# Editing a nanobody against a polymerase nucleotidyl transferase domain-containing protein

The target is a polymerase nucleotidyl transferase domain-containing protein from Candidatus Acetothermia bacterium.

Target sequence: MKLLPEEKDWLDSFIGGIRRSFPGALERVMVFGSKARDDANHDSDLDVLVVLRGNEELKSRIRLLGYDLALGKDVVPSIVVYTVQEIEQRREHRSAFVEAVEREGVVVS

Starting nanobody, numbered sequentially along the chain: QVQLVESGGGSVQAGGSLRLSCAASGRTISTYAMAWFRQAPGKERENVAVIRSDGGVTYYAESVKGRFTISRDNAKNTVYLQMNSLKPEDTAVYYCAANLFDLRNLTSEENYSYWGQGTQVTVSS

A model of the two together, with the target as the first chain:
């Protein structure tokens, strides 16, 4: 997986921000989509999955954190947030999204 | 969230066998990929074996193929490493690890969220 410098910087800031603002909440962060497949062109989207150990109330706050950190940067994050339970249920139902993440996703936290 | 406790380590003569267990608590491991890693003194931790949540084995280190077998019993929330034909170079602390996703590449320790404290295996010649 090859990330542009501003994408890497944004991602590090985002992960750090989650850990500082919501200690103990973070289960996993993954990059998926074209950046993870190494088939991105100069397309600007960075697809990120955040998995939380619980507390669905944090989803919107986490997305807002990520979008706020992107202001003024040359990165366009696309942020999906699920809980561990939601991932488990989606896998049991053969979710195309979960299968794609398992096939091609890259762990970044 | 997930606590892992290894057991079954000890001292054994070369050619002997040991069975390691990794008991999980806090959450079922039925949806987790599981792995064994080991670290010999002065060396980096290395992946030994990986088993997917569905029971499919996807990796054995070349140095252990044919001698070690990873397995899981989801009803007991436990993962095992059967180690046969042990050699002095198998001497290490053995760690159990867990990750929520059945990723294609699960050999890097960075892909695992949960780790046990380890159990010592010592193989004397």
């Amino acid at each position: 997986m090859k990330l542009l410098p501003e994408e890497k910087d944004w991602l590090d800031s985002f992960i750090g921000g989650i850990r500082r603002s919501f200690p103990g909440a973070l289960e996993r962060v993954m990059v998926f989509g074209s950046k993870a497949r190494d088939d991105a062109n100069h397309d600007s989207d960075l697809d990120v999955l955040v998995v939380l150990r619980g507390n669905e109330e944090l989803k919107s706050r986490i997305r807002l954190l990520g979008y706020d950190l992107a202001l003024g940067k040359d990165v366009v994050p696309s942020i999906v947030v699920y809980t561990v339970q939601e991932i488990e249920q989606r896998r049991e139902h053969r979710s195309a999204f979960v299968e794609a993440v398992e096939r091609e996703g890259v762990v970044v936290s | 969230q997930v606590q892992l406790v290894e057991s079954g380590g000890g001292s054994v003569q070369a050619g002997g066998s040991l069975r390691l267990s990794c008991a999980a608590s806090g959450r079922t491991i039925s949806t987790y990929a599981m792995a064994w890693f080991r670290q010999a003194p002065g060396k980096e931790r290395e992946n030994v074996a990986v088993i997917r949540s569905d029971g499919g084995v996807t990796y054995y280190a070349e140095s252990v193929k044919g001698r070690f077998t990873i397995s899981r019993d989801n009803a007991k929330n436990t993962v095992y490493l059967q180690m046969n034909s042990l050699k002095p170079e198998d001497t290490a602390v053995y760690y159990c690890a867990a990750n929520l996703f059945d990723l294609r590449n699960l050999t890097s320790e960075e892909n695992y969220s949960y780790w046990g404290q380890g159990t010592q295996v010592t193989v004397s010649s």

Every structure and binding outcome described here is computed, and none is measured.

1. What happens when L100Y puts a larger, aromatic side chain into the binder's CDR3 loop? Computed binding goes down sharply. The original leucine rests against V84 and I87 on a target helix, whereas the mutant cannot be placed reliably on the target. This small nonpolar patch probably suits a compact aliphatic side chain better than a broad ring with a hydroxyl. The starting nanobody remains the working design.

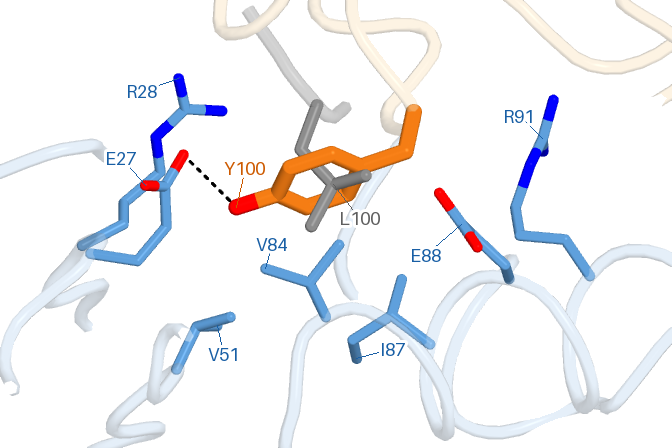
L100Y is shown with the old side chain in gray, the new one in orange, and target residues including V84 and I87 in blue. Throughout, dashed lines are the polar contacts of just the one model drawn; the text counts only contacts that most of the models share.

2. How does N111R, which gives CDR3 a long, positive side chain, fare? The predicted effect is strongly negative. Binder N111 has a backbone hydrogen bond with target R28, and after the edit no dependable binding arrangement emerges. Placing one arginine beside another may cause both crowding and repulsion. The asparagine stays.

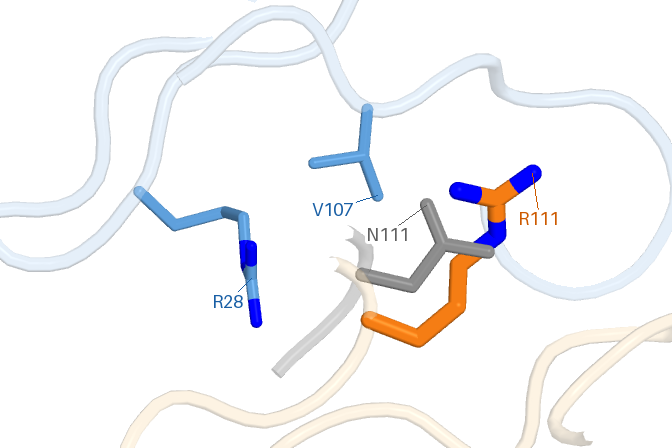
N111R is shown with target R28 and V107.

3. What comes of removing a hydroxyl from CDR3 with Y112F? Predicted binding is reduced. Tyrosine and phenylalanine each only graze target R28, so the interface contacts do not explain the loss. The hydroxyl might help hold the binder's own loop in shape, and the working design keeps it.

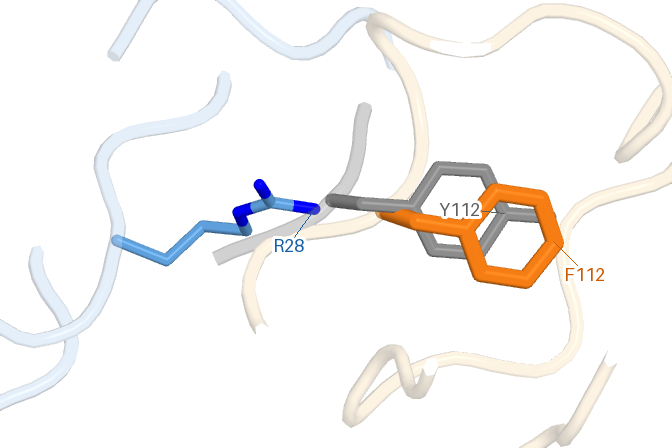
Y112F is shown with target R28.

4. Does the more hydrophobic side chain of T31I make a difference in CDR1? Predicted binding is essentially unchanged. Both residues lie against target E88 and share a backbone hydrogen bond with target R91. Since both are branched near the backbone, isoleucine plausibly fills much the same space. The edit is not carried forward.

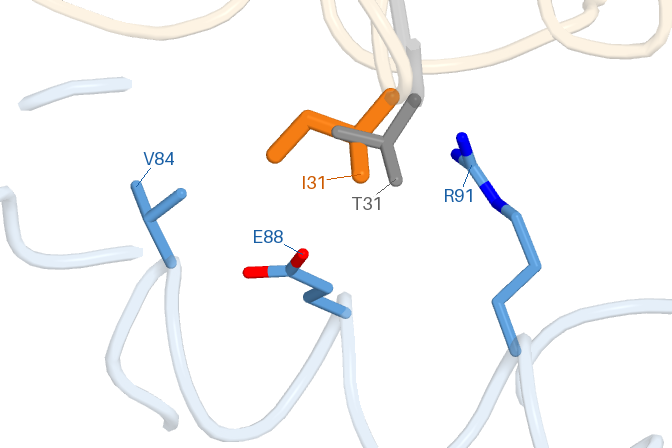
T31I is shown with target V84, E88 and R91.

5. What if R27S in CDR1 is combined with N99P and D102N in CDR3? Computed binding goes up. Binder position 27 trades contact with target V84 and a salt bridge to target E88 for a hydrogen bond to target E92. Proline at 99 gives up a hydrogen bond to target R28 and only brushes target R91, though it may stiffen the loop. Binder N102 keeps the backbone hydrogen bond with target E102 and settles against it, without the aspartate's like charge. Elsewhere, binder L100 reaches target V51, binder E110 replaces N111 in bonding to target R28, and binder Y114 moves from target E27 to E88. Relief of repulsion is a plausible contributor, but no single edit can be credited. All three enter the working design.

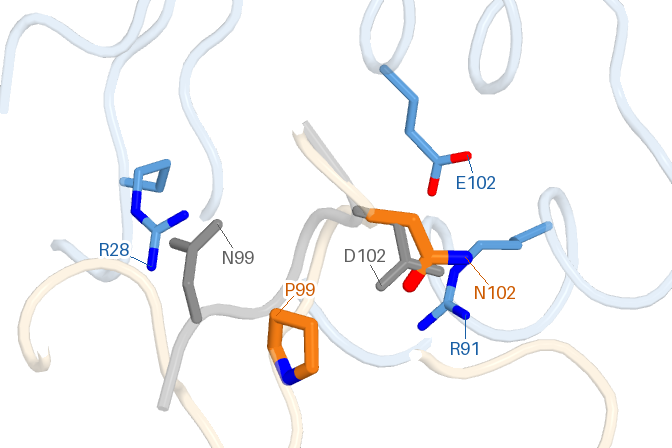
D102N and N99P are shown with target R28, R91 and E102.

6. How does the design respond to a charge in CDR3 from L103K? The edit is expected to reduce affinity greatly. The leucine makes light contact with target M30, V101, E102 and V107, and the lysine mutant has no convincing docked position. Despite the nearby glutamate, this patch is mostly nonpolar and may repay little of the cost of stripping water from a charge. Leucine is retained.

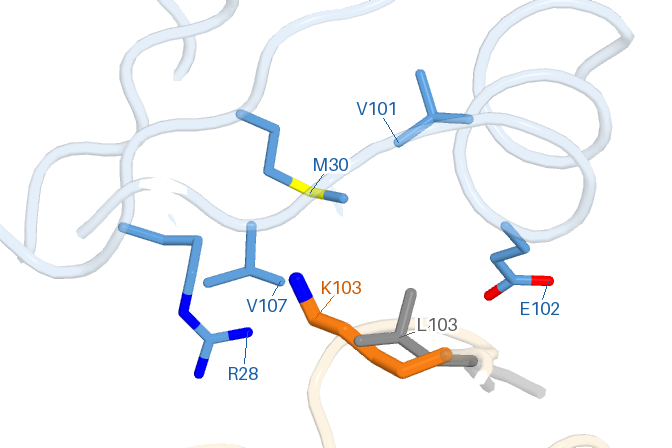
L103K is overlaid on the earlier design's pose, with target M30, V101, E102 and V107.

7. What follows from S27R and T31A in CDR1 together with Y114P in CDR3? The set is computed to be highly unfavorable. Binder R27 recovers its salt bridge to target E88 but loses serine's bond to target E92, while A31 only skims target R91. Proline at 114 loses the hydrogen bond to target E88 and finds no lasting partner. Target R28 gains contact with binder L100 but loses its bond to binder E110. Proline may distort the base of CDR3, although this mutant cannot separate the three edits. None is kept.

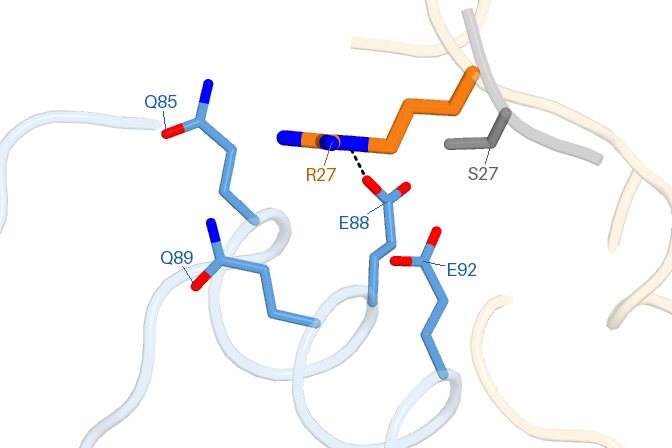
S27R is shown with target Q85, E88, Q89 and E92.

8. And what of Y32W in CDR1 with E110Y and Y112R in CDR3? Predicted binding is much reduced. Beforehand, binder Y32 lightly contacts target E88 and R91, while binder E110 has a backbone hydrogen bond with target R28 and binder Y112 grazes that arginine. The mutant's placement is too uncertain to assign contacts. Added bulk or a more positive charge near target R28 could be responsible, and all three edits are dropped.

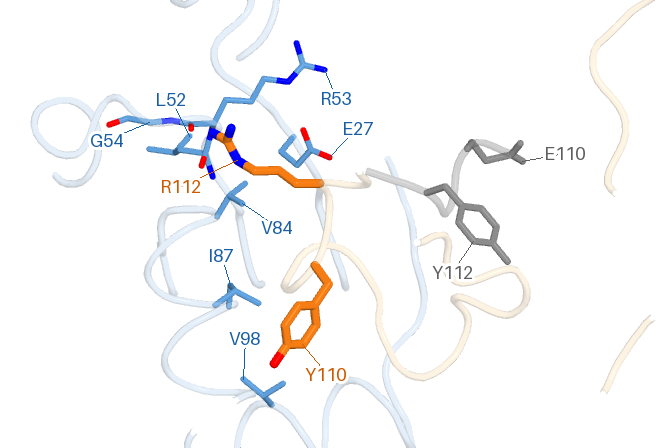
E110Y and Y112R are overlaid on the earlier design's pose, with target residues including E27, R53, V84 and I87.

9. What does the longer, positive side chain of S113K do in CDR3? It is expected to enhance affinity. Serine forms a hydrogen bond to E27 on a target strand, whereas lysine forms a salt bridge with it and lies along both target E27 and V84. The extra reach and new contacts appear to outweigh two losses, binder L100 against target V51 and binder E110's bond to target R28. K113 joins the working design.

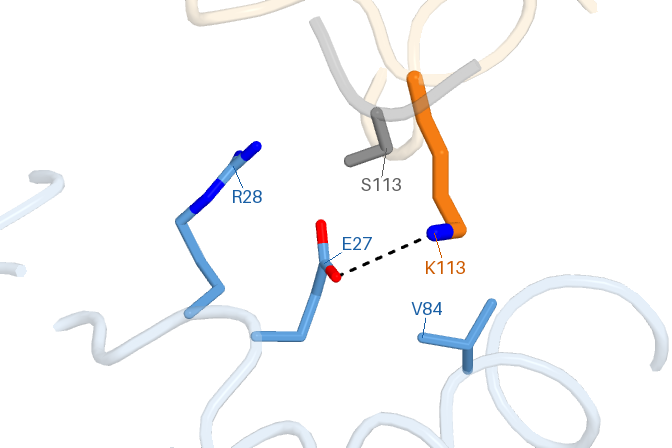
S113K is shown with target E27, R28 and V84.

10. What if K113N puts a neutral amide at the same position? Computed binding stays about level. Asparagine replaces the salt bridge and packing with hydrogen bonds to target E27 and R28. Binder S27 gains a bond to target E88 as binder Y114 loses one, and binder T31 bonds to target R91. A neutral polar network can apparently stand in for the charge pair. With no clear gain, lysine stays.

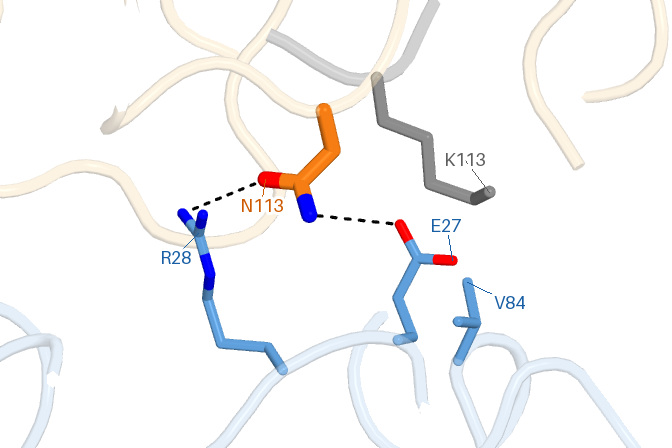
K113N is shown with target E27, R28 and V84.

11. How do S27N in CDR1 and L100K and R104Y in CDR3 act together? Their predicted effect is strongly negative. In the working design, binder S27 bonds to target E92 and binder R104 to the backbone of target R103. Binder L100 covers target V84 and I87 and has a backbone hydrogen bond with target R91. The mutant yields no trustworthy complex. Lysine on that nonpolar patch is a reasonable suspect, but it is not tested alone. The set is discarded.

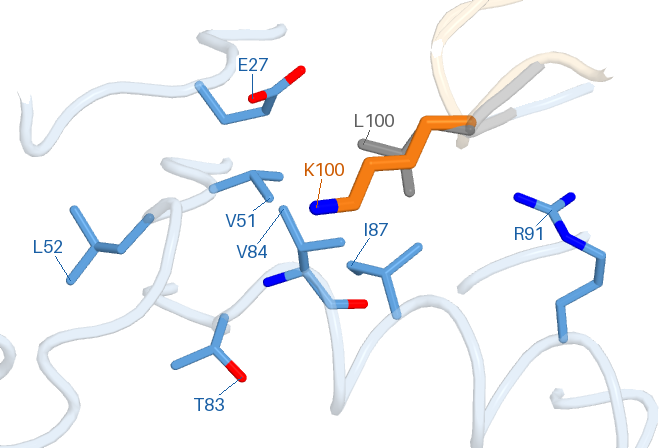
L100K is overlaid on the earlier design's pose, with target residues including V51, V84, I87 and R91.

12. Which way does N102K, a change from neutral to positive in CDR3, move the prediction? Computed binding goes down steeply. Lysine keeps the same backbone hydrogen bond and packing with target E102, so the contacts do not account for the drop. No salt bridge appears, a reminder that neighboring opposite charges need not pair. The working design keeps asparagine.

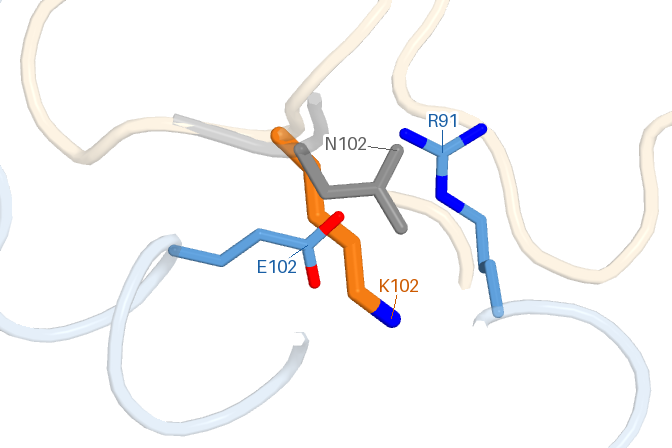
N102K is shown with target R91 and E102.

13. What is the effect of an acidic side chain in CDR1, from T31E? The edit is computed to be unfavorable. By now the threonine nestles against target R91, E92 and R94. Glutamate exchanges this for a salt bridge to target R94, while binder L103 gains contact with target E102 and binder E110 bonds to target R28. The lost packing, or an acid placed near target E92, may cost more than these gains return. Threonine remains.

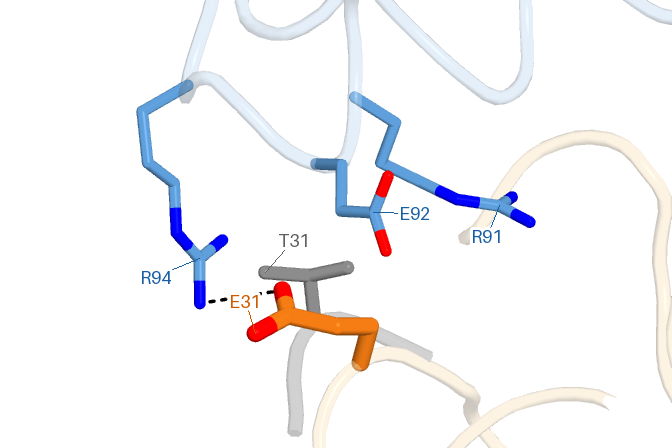
T31E is shown with target R91, E92 and R94.

14. How does Y114R, which swaps a ring for a positive charge at the end of CDR3, turn out? Predicted binding is improved. Tyrosine leans on target E88 and hydrogen bonds to it, while arginine makes a salt bridge, probably a better match for this acidic helix face. Binder Y32 also gains packing with target E92, and binder E110 regains its backbone bond with target R28, although binder K113 now sits near the like charge of target R53. R114 is carried forward.

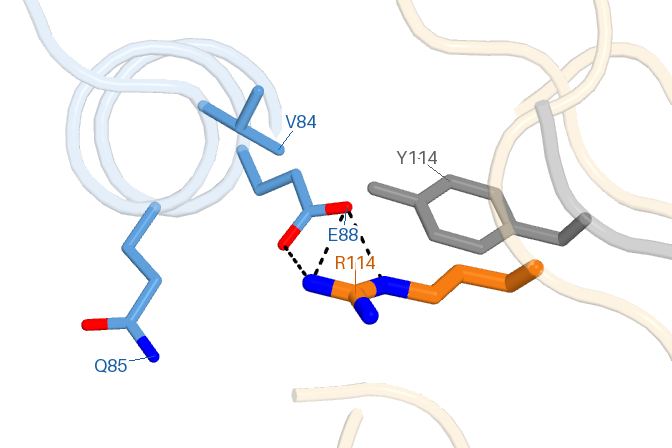
Y114R is shown with target V84, Q85 and E88.

15. What happens when L103F enlarges a nonpolar side chain in CDR3? The predicted effect is roughly neutral. Phenylalanine presses against target M30, E102 and V107, which leucine only brushes. Taken with L103K, this suggests that the site accepts extra nonpolar bulk more readily than a positive charge, without rewarding the closer contact. Leucine stays in the working design.

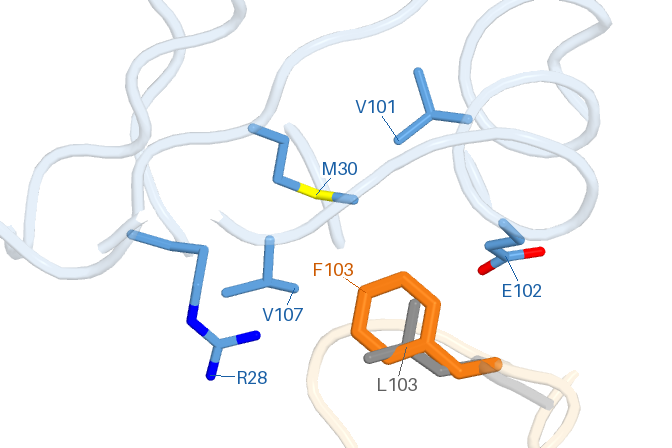
L103F is shown with target M30, V101, E102 and V107.

16. With R114 in the binder, what does restoring the original serine through K113S do? It is expected to reduce affinity. Serine bonds to target E88, but the salt bridge to target E27 and the packing against target E27 and V84 are gone. Removing the like charge near target R53 evidently does not compensate. Since asparagine roughly matches lysine earlier, reach may matter here more than charge alone. Lysine is kept.

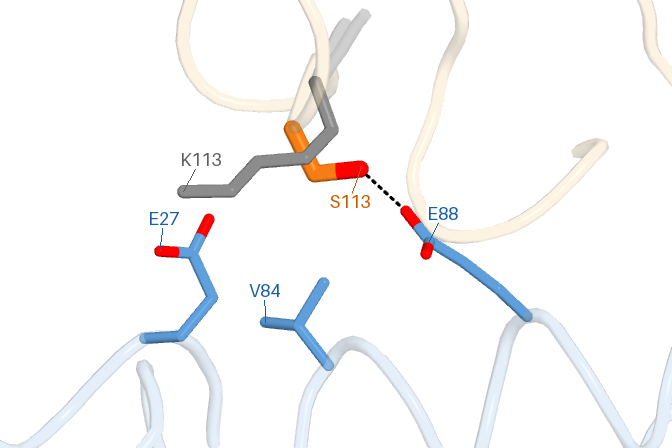
K113S is shown with target E27, V84 and E88.

17. What about a smaller side chain in CDR1, with Y32S? Computed binding goes down. Tyrosine lies against target R91 and E92 and hydrogen bonds to the latter, whereas serine scarcely reaches target R91. Binder P99 gains a backbone hydrogen bond with that arginine, apparently too little to replace the ring's surface and reach. The edit is set aside.

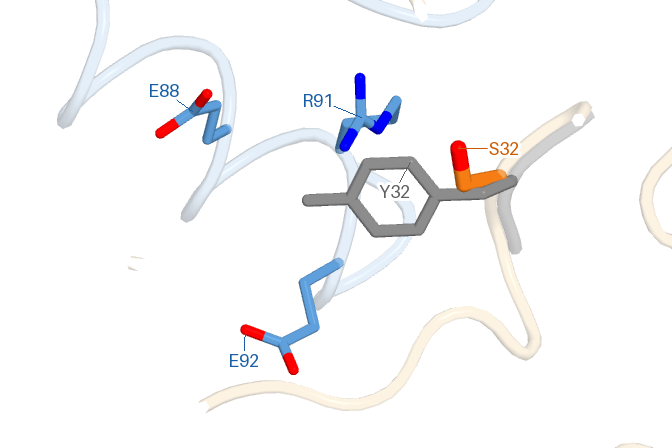
Y32S is shown with target E88, R91 and E92.

18. How does CDR3 take F101L, N102G and R114Y at once? The combination is computed to be very unfavorable. In the working design, binder F101 sits in a largely hydrophobic pocket, binder N102 contacts target R91 and E102, and binder R114 pairs with target E88. With all three changed, the binder finds no well-defined position. The loss cannot be divided among the edits from this mutant, and none is adopted.

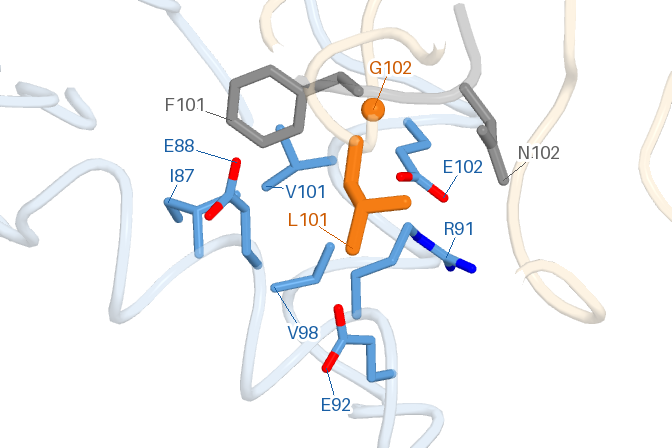
F101L and N102G are overlaid on the earlier design's pose, with target residues including I87, R91, V98, V101 and E102.

19. What does F101L do alone? Predicted binding is greatly reduced. Phenylalanine spans target M30, L49 and V51 on the strands and target I87, V98, V101 and E102 on the helices. Leucine retains only target M30 and E102. Being hydrophobic seems insufficient without the size and shape to fill the pocket, and this edit could explain much of the previous mutant's loss. Phenylalanine stays.

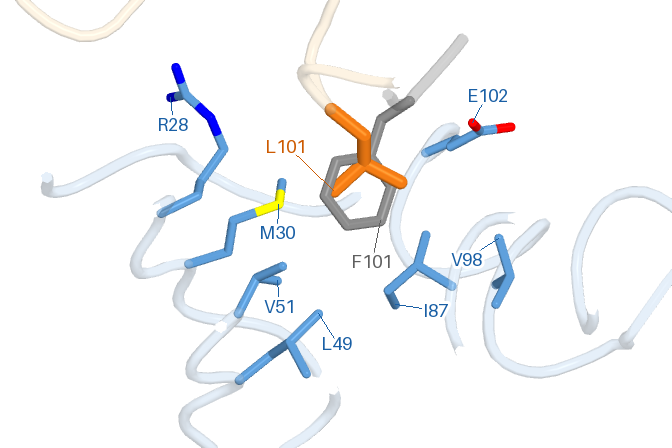
F101L is shown with target M30, L49, V51, I87, V98 and E102.

The best design overall is the mutant from step 14, carrying R27S, N99P, D102N, S113K and Y114R. Its predicted binding is much improved over the start, and its interface is modelled with confidence.

Final sequence: QVQLVESGGGSVQAGGSLRLSCAASGSTISTYAMAWFRQAPGKERENVAVIRSDGGVTYYAESVKGRFTISRDNAKNTVYLQMNSLKPEDTAVYYCAAPLFNLRNLTSEENYKRWGQGTQVTVSS

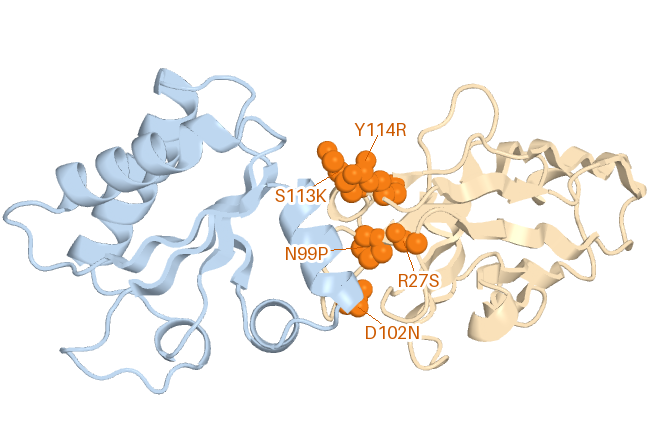
The final complex is shown with the target in pale blue, the binder in pale orange, and side chains that differ from the start as orange spheres.

Against this target, the predictions favor a nonpolar center in CDR3. Binder F101 fills the pocket between the target's strands and helices, and binder L100 covers target V84 and I87. Binder position 103 accepts leucine or phenylalanine. At binder position 102, neutral asparagine is favored over lysine, though its advantage over aspartate is seen only alongside S27 and P99.

Around that center, the predictions favor partners for the target's glutamates: arginine at binder 114 for target E88, lysine or asparagine at binder 113 for target E27, and tyrosine at binder 32 for target E92, which binder S27 also bonds. Binder R104 and E110 add hydrogen bonds involving backbone atoms. Threonine suits binder 31, where isoleucine is tolerated in the starting design, and tyrosine is preferred to phenylalanine at binder 112.

The binder changes to avoid, by these predictions, are shrinking F101 or Y32, tyrosine at 100, lysine at 102 or 103, arginine at 111 and glutamate at 31. An added charge is favored where it finds a partner at the rim and leaves the central packing largely intact.